Side-chain preferences of a nanobody against a Mollicutes rhodanese-like protein

The site on this rhodanese-like domain-containing protein from Mollicutes posed a problem of mixed chemistry. Its helices presented tyrosine, leucine and proline alongside basic side chains, while neighbouring loops carried acidic ones. A binder had to cover nonpolar surface without stranding charged groups away from water or a partner. All structures and effects on binding described here were computed, and should be read as plausible estimates rather than measurements.

The target sequence was: MKNSIEISNEKFFELLDKGWQVIDVRDKYEYENFEKFLPSLNISYPEVLEDVKKKWPNLDAKLIFVCNHGNRSGLTARYLHKLGYFNVYVLDTGIAGL

The starting design, a 116-residue nanobody, was: QVQLVESGGGLVQPGGRLRLSCAASGFTSPIDIMQWYRQSPGTERELVAAILISDGFTDYGDSVKGRFTISRDNAKTTVYLEMNSLKPEDTATYYCSALNQGRMYWGRGTQVTVSS

Here is the predicted structure of the unmutated complex.
């Protein structure tokens, strides 16, 4: 069965209710000047990929990555999955579909 | 020493094609991600294409999807960007980037100019 890293809008809001953290990987200009989801933390791609263990020392960190259409967030989540972060997801539609 | 060297840039007419290469050397462990960025004067850099080296997962920027293809060599130390159906708006400096052991490395860039 395929790994379900990409999640629907419905699942996204369900996980938010359970305390999952939203990480917006758009650049600073995009985050400041365009529509965004709040609450969220902006850590731009590709900077989000650097020193992951420093940012999230606990492998059980519960993270949802978002960007405009899911591109950058998809790579980010897959990379963290390879590092052992199994509670990471991507909003499939990106911000654009919210 | 760690080095990323881009090549293959140049001047090409609209509708043309180019192939960029990025050769990685000096890395002592496998590279995790390799990618291409581009930047035009007065704009911020833009992700063009990326590949997760271990399994070949690829992703593309919206503006190049369907026209550009990223690939890797068998040794997983060189990546390519095949650019087809080039447009004037693809004019930019193209940068290679690699993620290795939690650190992002950048090449010096190669110029692509699409002009009639």
């Amino acid at each position: 069965m395929k790994n379900s890293i990409e999640i629907s809008n419905e699942k996204f809001f369900e996980l938010l209710d359970k305390g999952w953290q939203v990480i917006d990987v758009r650049d600073k200009y995009e985050y400041e000047n365009f529509e965004k989801f709040l609450p969220s933390l902006n850590i731009s791609y590709p900077e989000v990929l650097e020193d992951v263990k420093k940012k999230w020392p606990n492998l059980d960190a519960k993270l949802i990555f978002v960007c405009n259409h899911g591109n950058r967030s998809g790579l980010t989540a897959r990379y963290l999955h390879k590092l052992g972060y199994f509670n990471v997801y991507v909003l499939d539609t990106g911000i654009a579909g919210l | 020493q760690v080095q990323l060297v881009e090549s293959g840039g140049g001047l090409v007419q609209p509708g043309g094609r180019l192939r960029l290469s990025c050769a990685a050397s000096g890395f002592t462990s496998p590279i995790d991600i390799m990618q291409w960025y581009r930047q035009s004067p007065g704009t911020e850099r833009e992700l063009v294409a990326a590949i997760l080296i271990s399994d070949g997962f690829t992703d593309y920027g919206d503006s190049v999807k369907g026209r550009f293809t990223i690939s890797r060599d068998n040794a997983k130390t060189t990546v390519y960007l095949e650019m087809n159906s080039l447009k004037p708006e693809d004019t930019a400096t193209y940068y290679c980037s690699a993620l290795n052991q939690g650190r992002m490395y950048w090449g010096r860039g190669t110029q692509v100019t699409v002009s009639s």

Residues are numbered sequentially along each chain, not by an antibody scheme. Initially, CDR1 lay against target Y79 and L49, CDR2 faced target L75, R78 and K82, and CDR3 reached target P46, E50 and D51, with framework residues meeting target Y45 and N71. Each mutant was made from, and compared with, the best design so far, called the working design.

Under R103K, predicted affinity for the target held steady. The CDR3 arginine had only grazed target E50, whereas lysine formed a salt bridge with target D51. Such a pair may gain little over leaving both charges hydrated, and the edit was not kept.

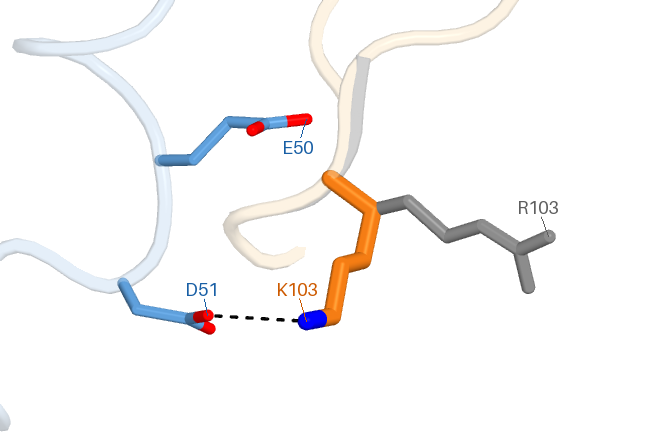
R103K near target E50 and D51, with the old side chain gray, the new one orange and target residues blue. Dashes in these pictures mark polar contacts in a single prediction; only those that persist from model to model count as bonds in the text.

The D32S+S54L+D59N mutant was predicted to bind far less avidly than the working design and was discarded. Binder D32 had rested on target Y79, S54 had hydrogen-bonded to target K82, and D59 had lain against target N71. The mutant could not be placed reliably, so its contacts were unknown. Removing acids and a hydroxyl near a basic helix was plausibly costly, but no single edit could be blamed.

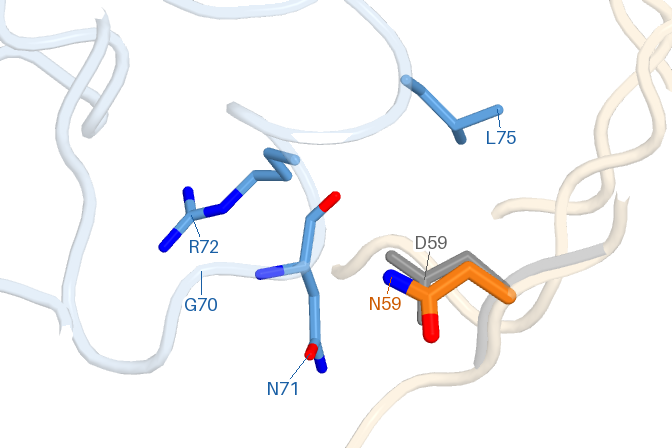
D59N laid onto the earlier design's pose, with target G70, N71, R72 and L75.

As for L99S, modelled binding suffered. The CDR3 leucine had packed against target L49 and Y79, while serine merely brushed target P46. Binder L52 and S54 also lost hold of target K82, and M104 lost its backbone hydrogen bond to target E50. The leucine appeared to fill a nonpolar space and steady the surrounding interface, and it was retained.

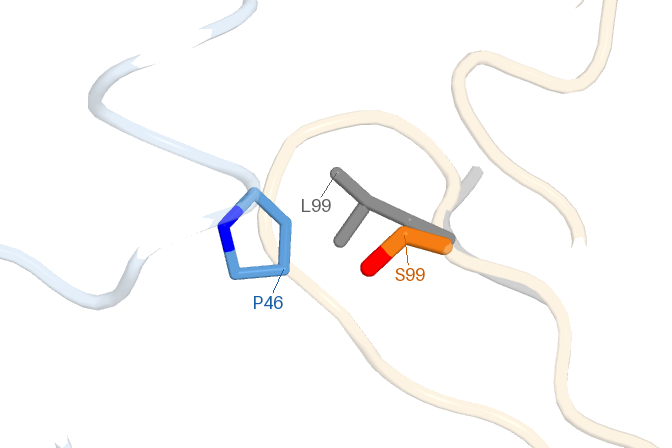
L99S near target P46, with the old binder laid onto the new pose.

Relative to the working design, D59S improved predicted binding. Where the CDR2 aspartate had simply rested against target N71, serine hydrogen-bonded to that residue's backbone and packed against target L75. Binder L52 also gained contact with target Y79. A small, neutral residue probably sat more easily beside the leucine, and this mutant became the working design.

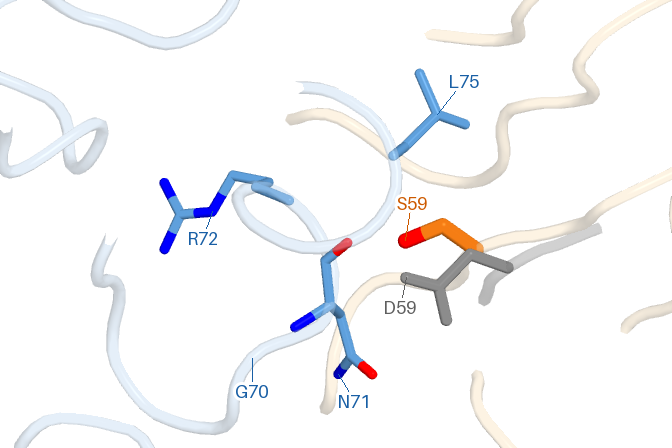
D59S beside target G70, N71, R72 and L75.

With S59D+N100V, the modelled complex seemed more loosely bound. The restored aspartate gave up serine's contacts for packing on target N71 and a hydrogen bond to the backbone of target R72. Position 100 in CDR3 made no lasting contact as either residue. Reversal of the preceding gain was the simplest explanation, although valine may have contributed, and neither edit was kept.

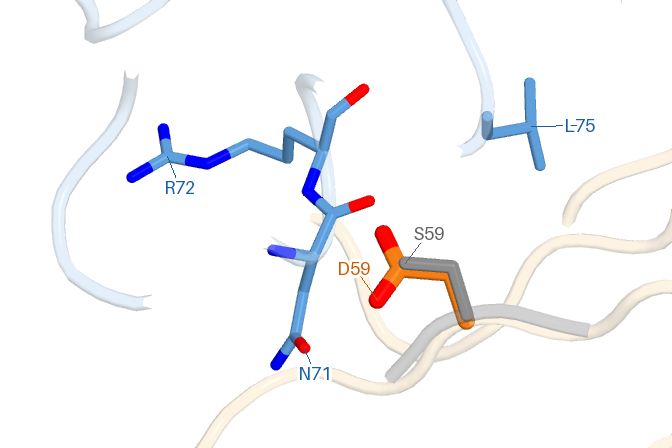
S59D beside target N71, R72 and L75.

Under G102M, computed affinity fell. The CDR3 glycine had formed a backbone-to-backbone hydrogen bond with target D51, whereas methionine only skimmed target E50 and D51. A new hydrogen bond from binder D32 to target Y79 did not compensate. Glycine, which stayed, probably permitted a close approach or loop conformation that a side chain hindered.

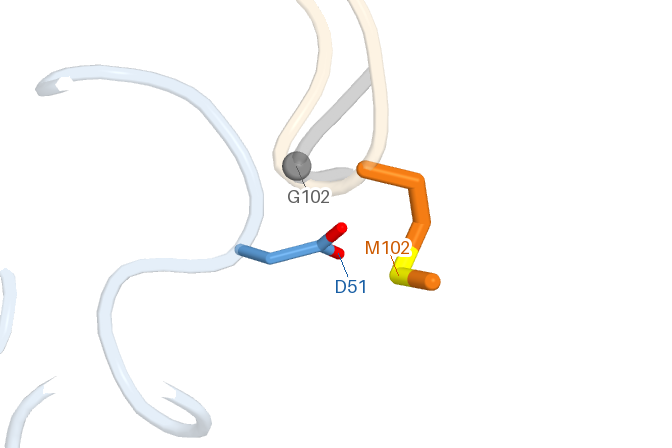
G102M beside target D51.

The S59G mutant was expected to bind about as well as the working design and was not adopted. Glycine lost the hydrogen bond to target N71 and scarcely reached target L75, where binder A50 gained contact and I33 lost it. Binder S54 also settled against target K82. Serine's earlier advantage may therefore have owed more to its small size and neutrality than to its hydroxyl.

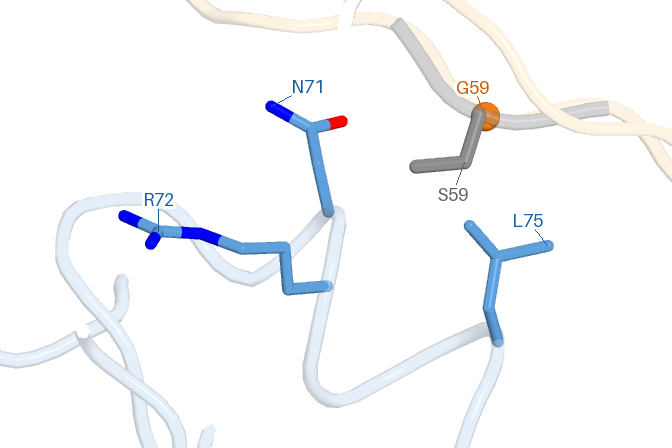
S59G beside target N71, R72 and L75.

In the case of F57L, predicted binding suffered. The CDR2 phenylalanine had covered target L75 and R78, but leucine reached only the arginine. Binder I33 also withdrew from target L49 and L75, and L52 from target Y79, despite new packing by binder Q35 and W106 on target Y45 and P46, respectively. The broad ring seemed to seat the binder better on this helix and was retained.

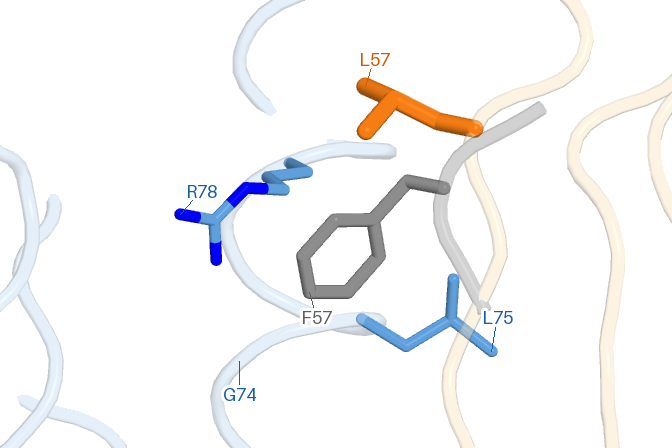
F57L beside target G74, L75 and R78.

Compared with the working design, I33L+S59W weakened modelled binding and was set aside. In CDR1, isoleucine had packed against target L49, L75 and Y79, whereas leucine only grazed target Y45 and L49. Tryptophan preserved serine's contacts and added packing on target N71 and G74, but binder D62 lost its hydrogen bond to target N71. Either the altered branching at 33 or the bulk at 59 could have been responsible.

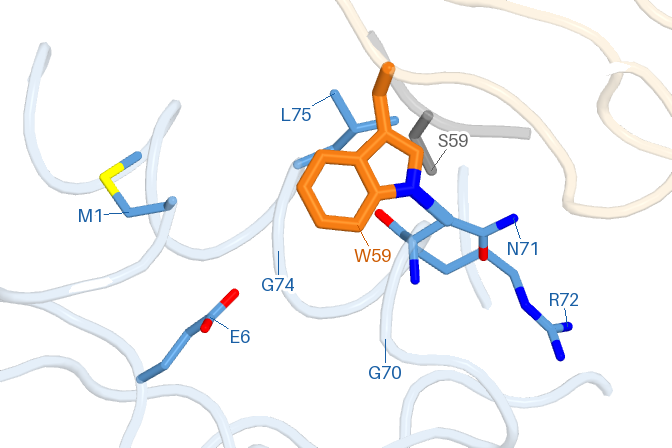
S59W with target residues including N71, R72, G74 and L75.

With L52F+S59D, the complex seemed more tightly bound in the model. Leucine in CDR2 had touched target R78 and Y79, and phenylalanine extended this to target L75 and K82. Aspartate kept contact with target L75 but lost the hydrogen bond to target N71. Binder D55 gained a salt bridge with target R78, while I33 left target L49 and L75. Since aspartate at 59 had fared worse earlier, the ring was the likelier source of the gain, although it was not tested alone. Both edits entered the working design.

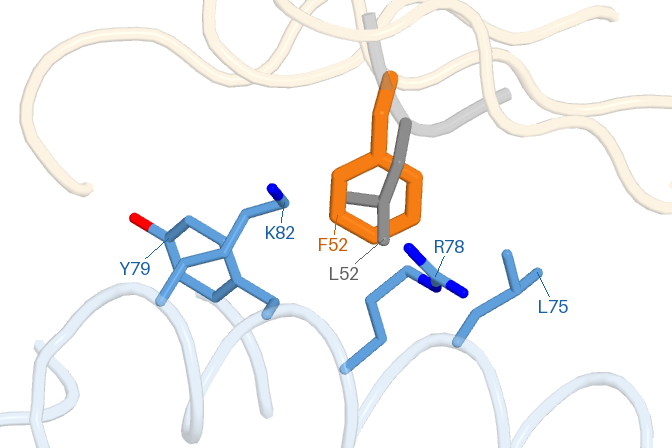
L52F beside target L75, R78, Y79 and K82.

Under F57Y, predicted affinity did not appreciably change. Both rings packed against target R78, and the added hydroxyl found no evident partner. The edit was not kept at this stage.

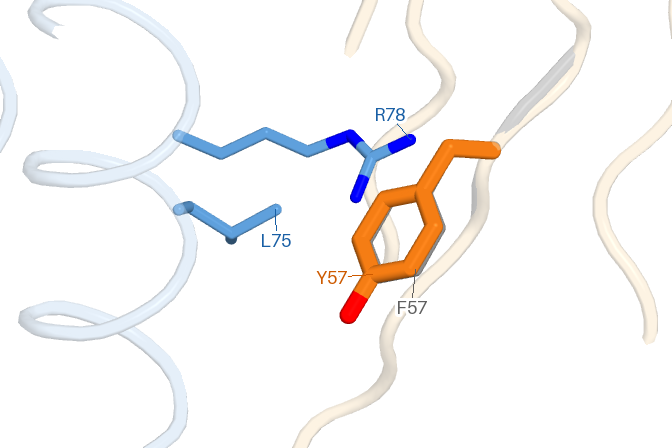
F57Y beside target L75 and R78.

The F52Y+F57N+R103K mutant was predicted to bind much less avidly than the working design and was rejected. Tyrosine at 52 hydrogen-bonded to the backbone of target L75 and kept phenylalanine's packing except on target R78. Asparagine at 57 also left that arginine, whose salt bridge passed from binder D55 to D59. Lysine at 103 traded a glancing contact with target E50 for a bridge to target D51. As R103K alone had been neutral, the loss probably arose in CDR2, where neither ring now covered target R78.

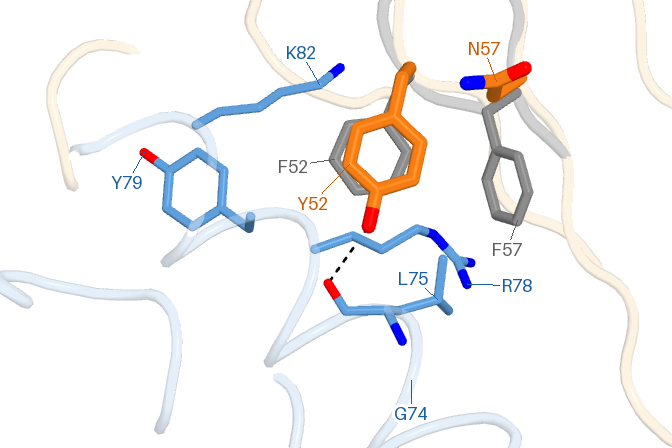
F52Y and F57N beside target G74, L75, R78, Y79 and K82.

Turning to S54D+F57Y+M104L, computed binding improved. In CDR2, serine had barely reached target K82, whereas aspartate formed a salt bridge with it, and the ring at 57 now covered target L75 as well as R78. In CDR3, leucine lost methionine's contact with target L49 but kept the packing on target P46 and E50 and the backbone hydrogen bond to the latter. Since F57Y alone had been neutral, the new charge pair was an attractive explanation, though leucine or the combination could also have been responsible. All three edits were carried forward.

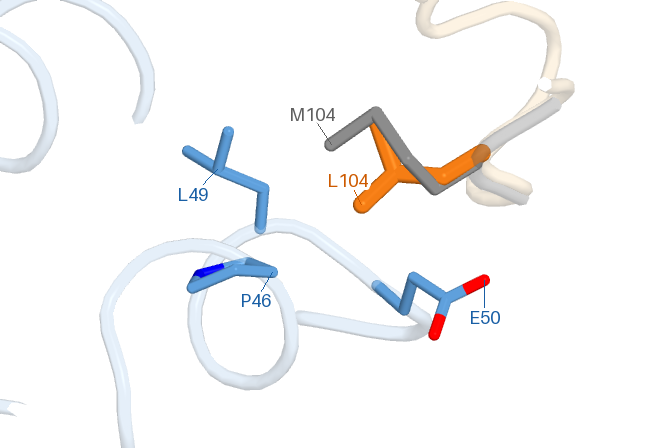
M104L beside target P46, L49 and E50.

Relative to this working design, R103K left predicted binding unchanged and was not adopted. Here lysine, like arginine, made only marginal contact with target E50, suggesting a peripheral position.

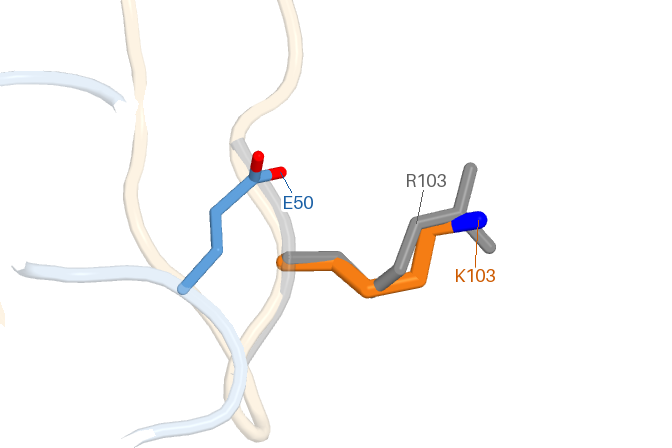
R103K near target E50.

With I53V+R103K, the modelled complex seemed just as tightly bound. Neither isoleucine nor valine at 53 in CDR2 engaged the target consistently, and lysine again only brushed target E50. The interface was essentially unaltered, and neither edit was kept.

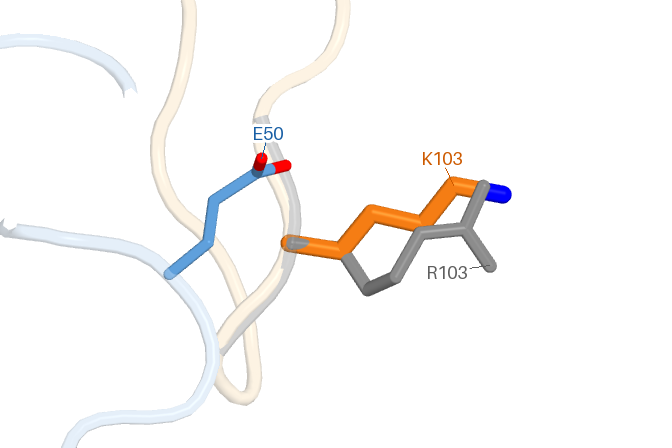
R103K near target E50, in the mutant also carrying I53V.

Under P30D+N100H+R103K, expected affinity stayed level, and the working design stood. Positions 30 in CDR1 and 100 in CDR3 lacked stable target contacts before and after. Lysine reached beyond arginine's light touch on target E50 to pair with target D51, once more without evident benefit.

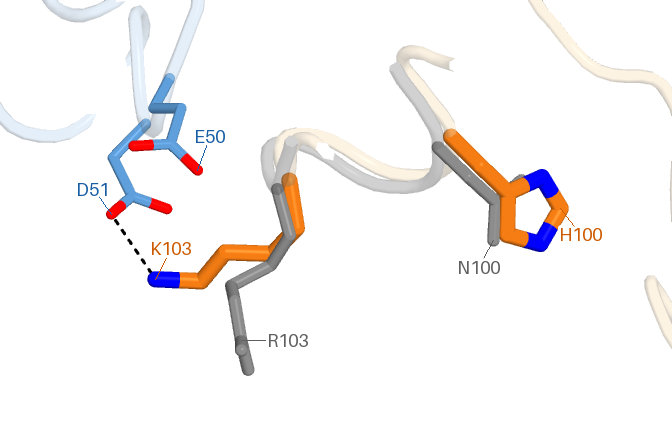
R103K and N100H with target E50 and D51.

The P30D+R103K mutant was predicted to bind about as avidly as the working design and was not kept. Position 30 remained out of steady contact, and 103 still only grazed target E50. Binder E44 lost its contact with target D27, and D62 its hydrogen bond to target N71, so these framework contacts appeared to matter little here.

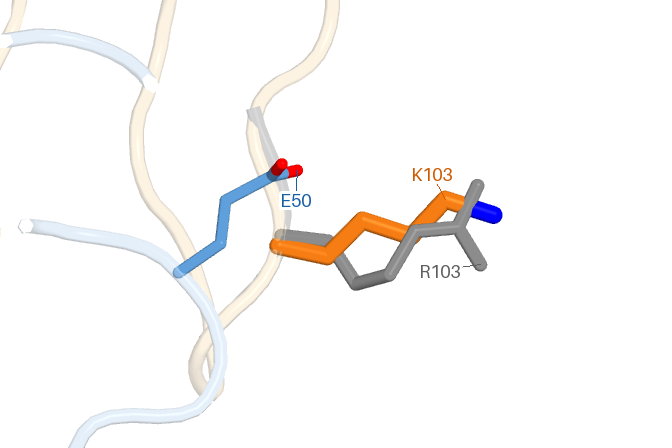
R103K near target E50, in the mutant also carrying P30D.

The best design overall was therefore L52F+S54D+F57Y+M104L, position 59 having returned to aspartate. It was predicted to bind far better than the starting design, with a confidently modelled interface.

Its sequence was: QVQLVESGGGLVQPGGRLRLSCAASGFTSPIDIMQWYRQSPGTERELVAAIFIDDGYTDYGDSVKGRFTISRDNAKTTVYLEMNSLKPEDTATYYCSALNQGRLYWGRGTQVTVSS

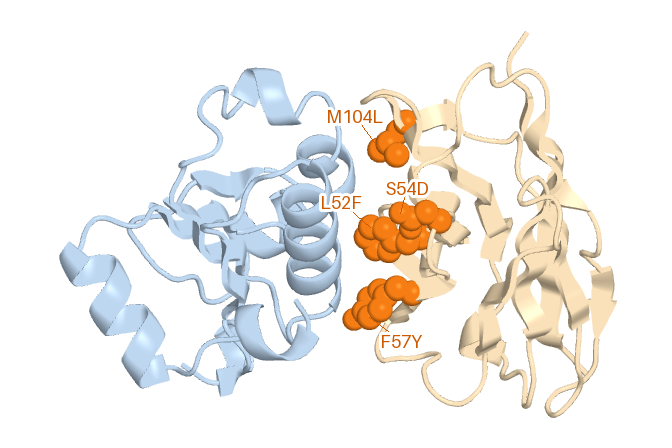
The final complex, with the target pale blue, the binder pale orange and side chains differing from the start as orange spheres.

Taken together, the predictions favored aromatic cover of the target helix bearing L75, R78, Y79 and K82, supplied by phenylalanine at binder position 52 and phenylalanine or tyrosine at 57. Acids at binder 54 and 55 complemented that helix's positive charges. In CDR3, they favored leucine at 99 against target L49 and Y79, glycine at 102 beside the backbone of target D51, and a nonpolar residue at 104 over target P46. Binder 59 did best with a small, neutral residue in the earlier designs, although aspartate was accommodated alongside F52. Edits at binder 30, 53 and 103 offered no predicted gain. The changes to avoid were a small polar residue at 99, bulk at 102 and loss of the ring at 57, with more tentative warnings, from combined edits, against replacing isoleucine at 33 or stripping the polar and acidic groups from CDR2.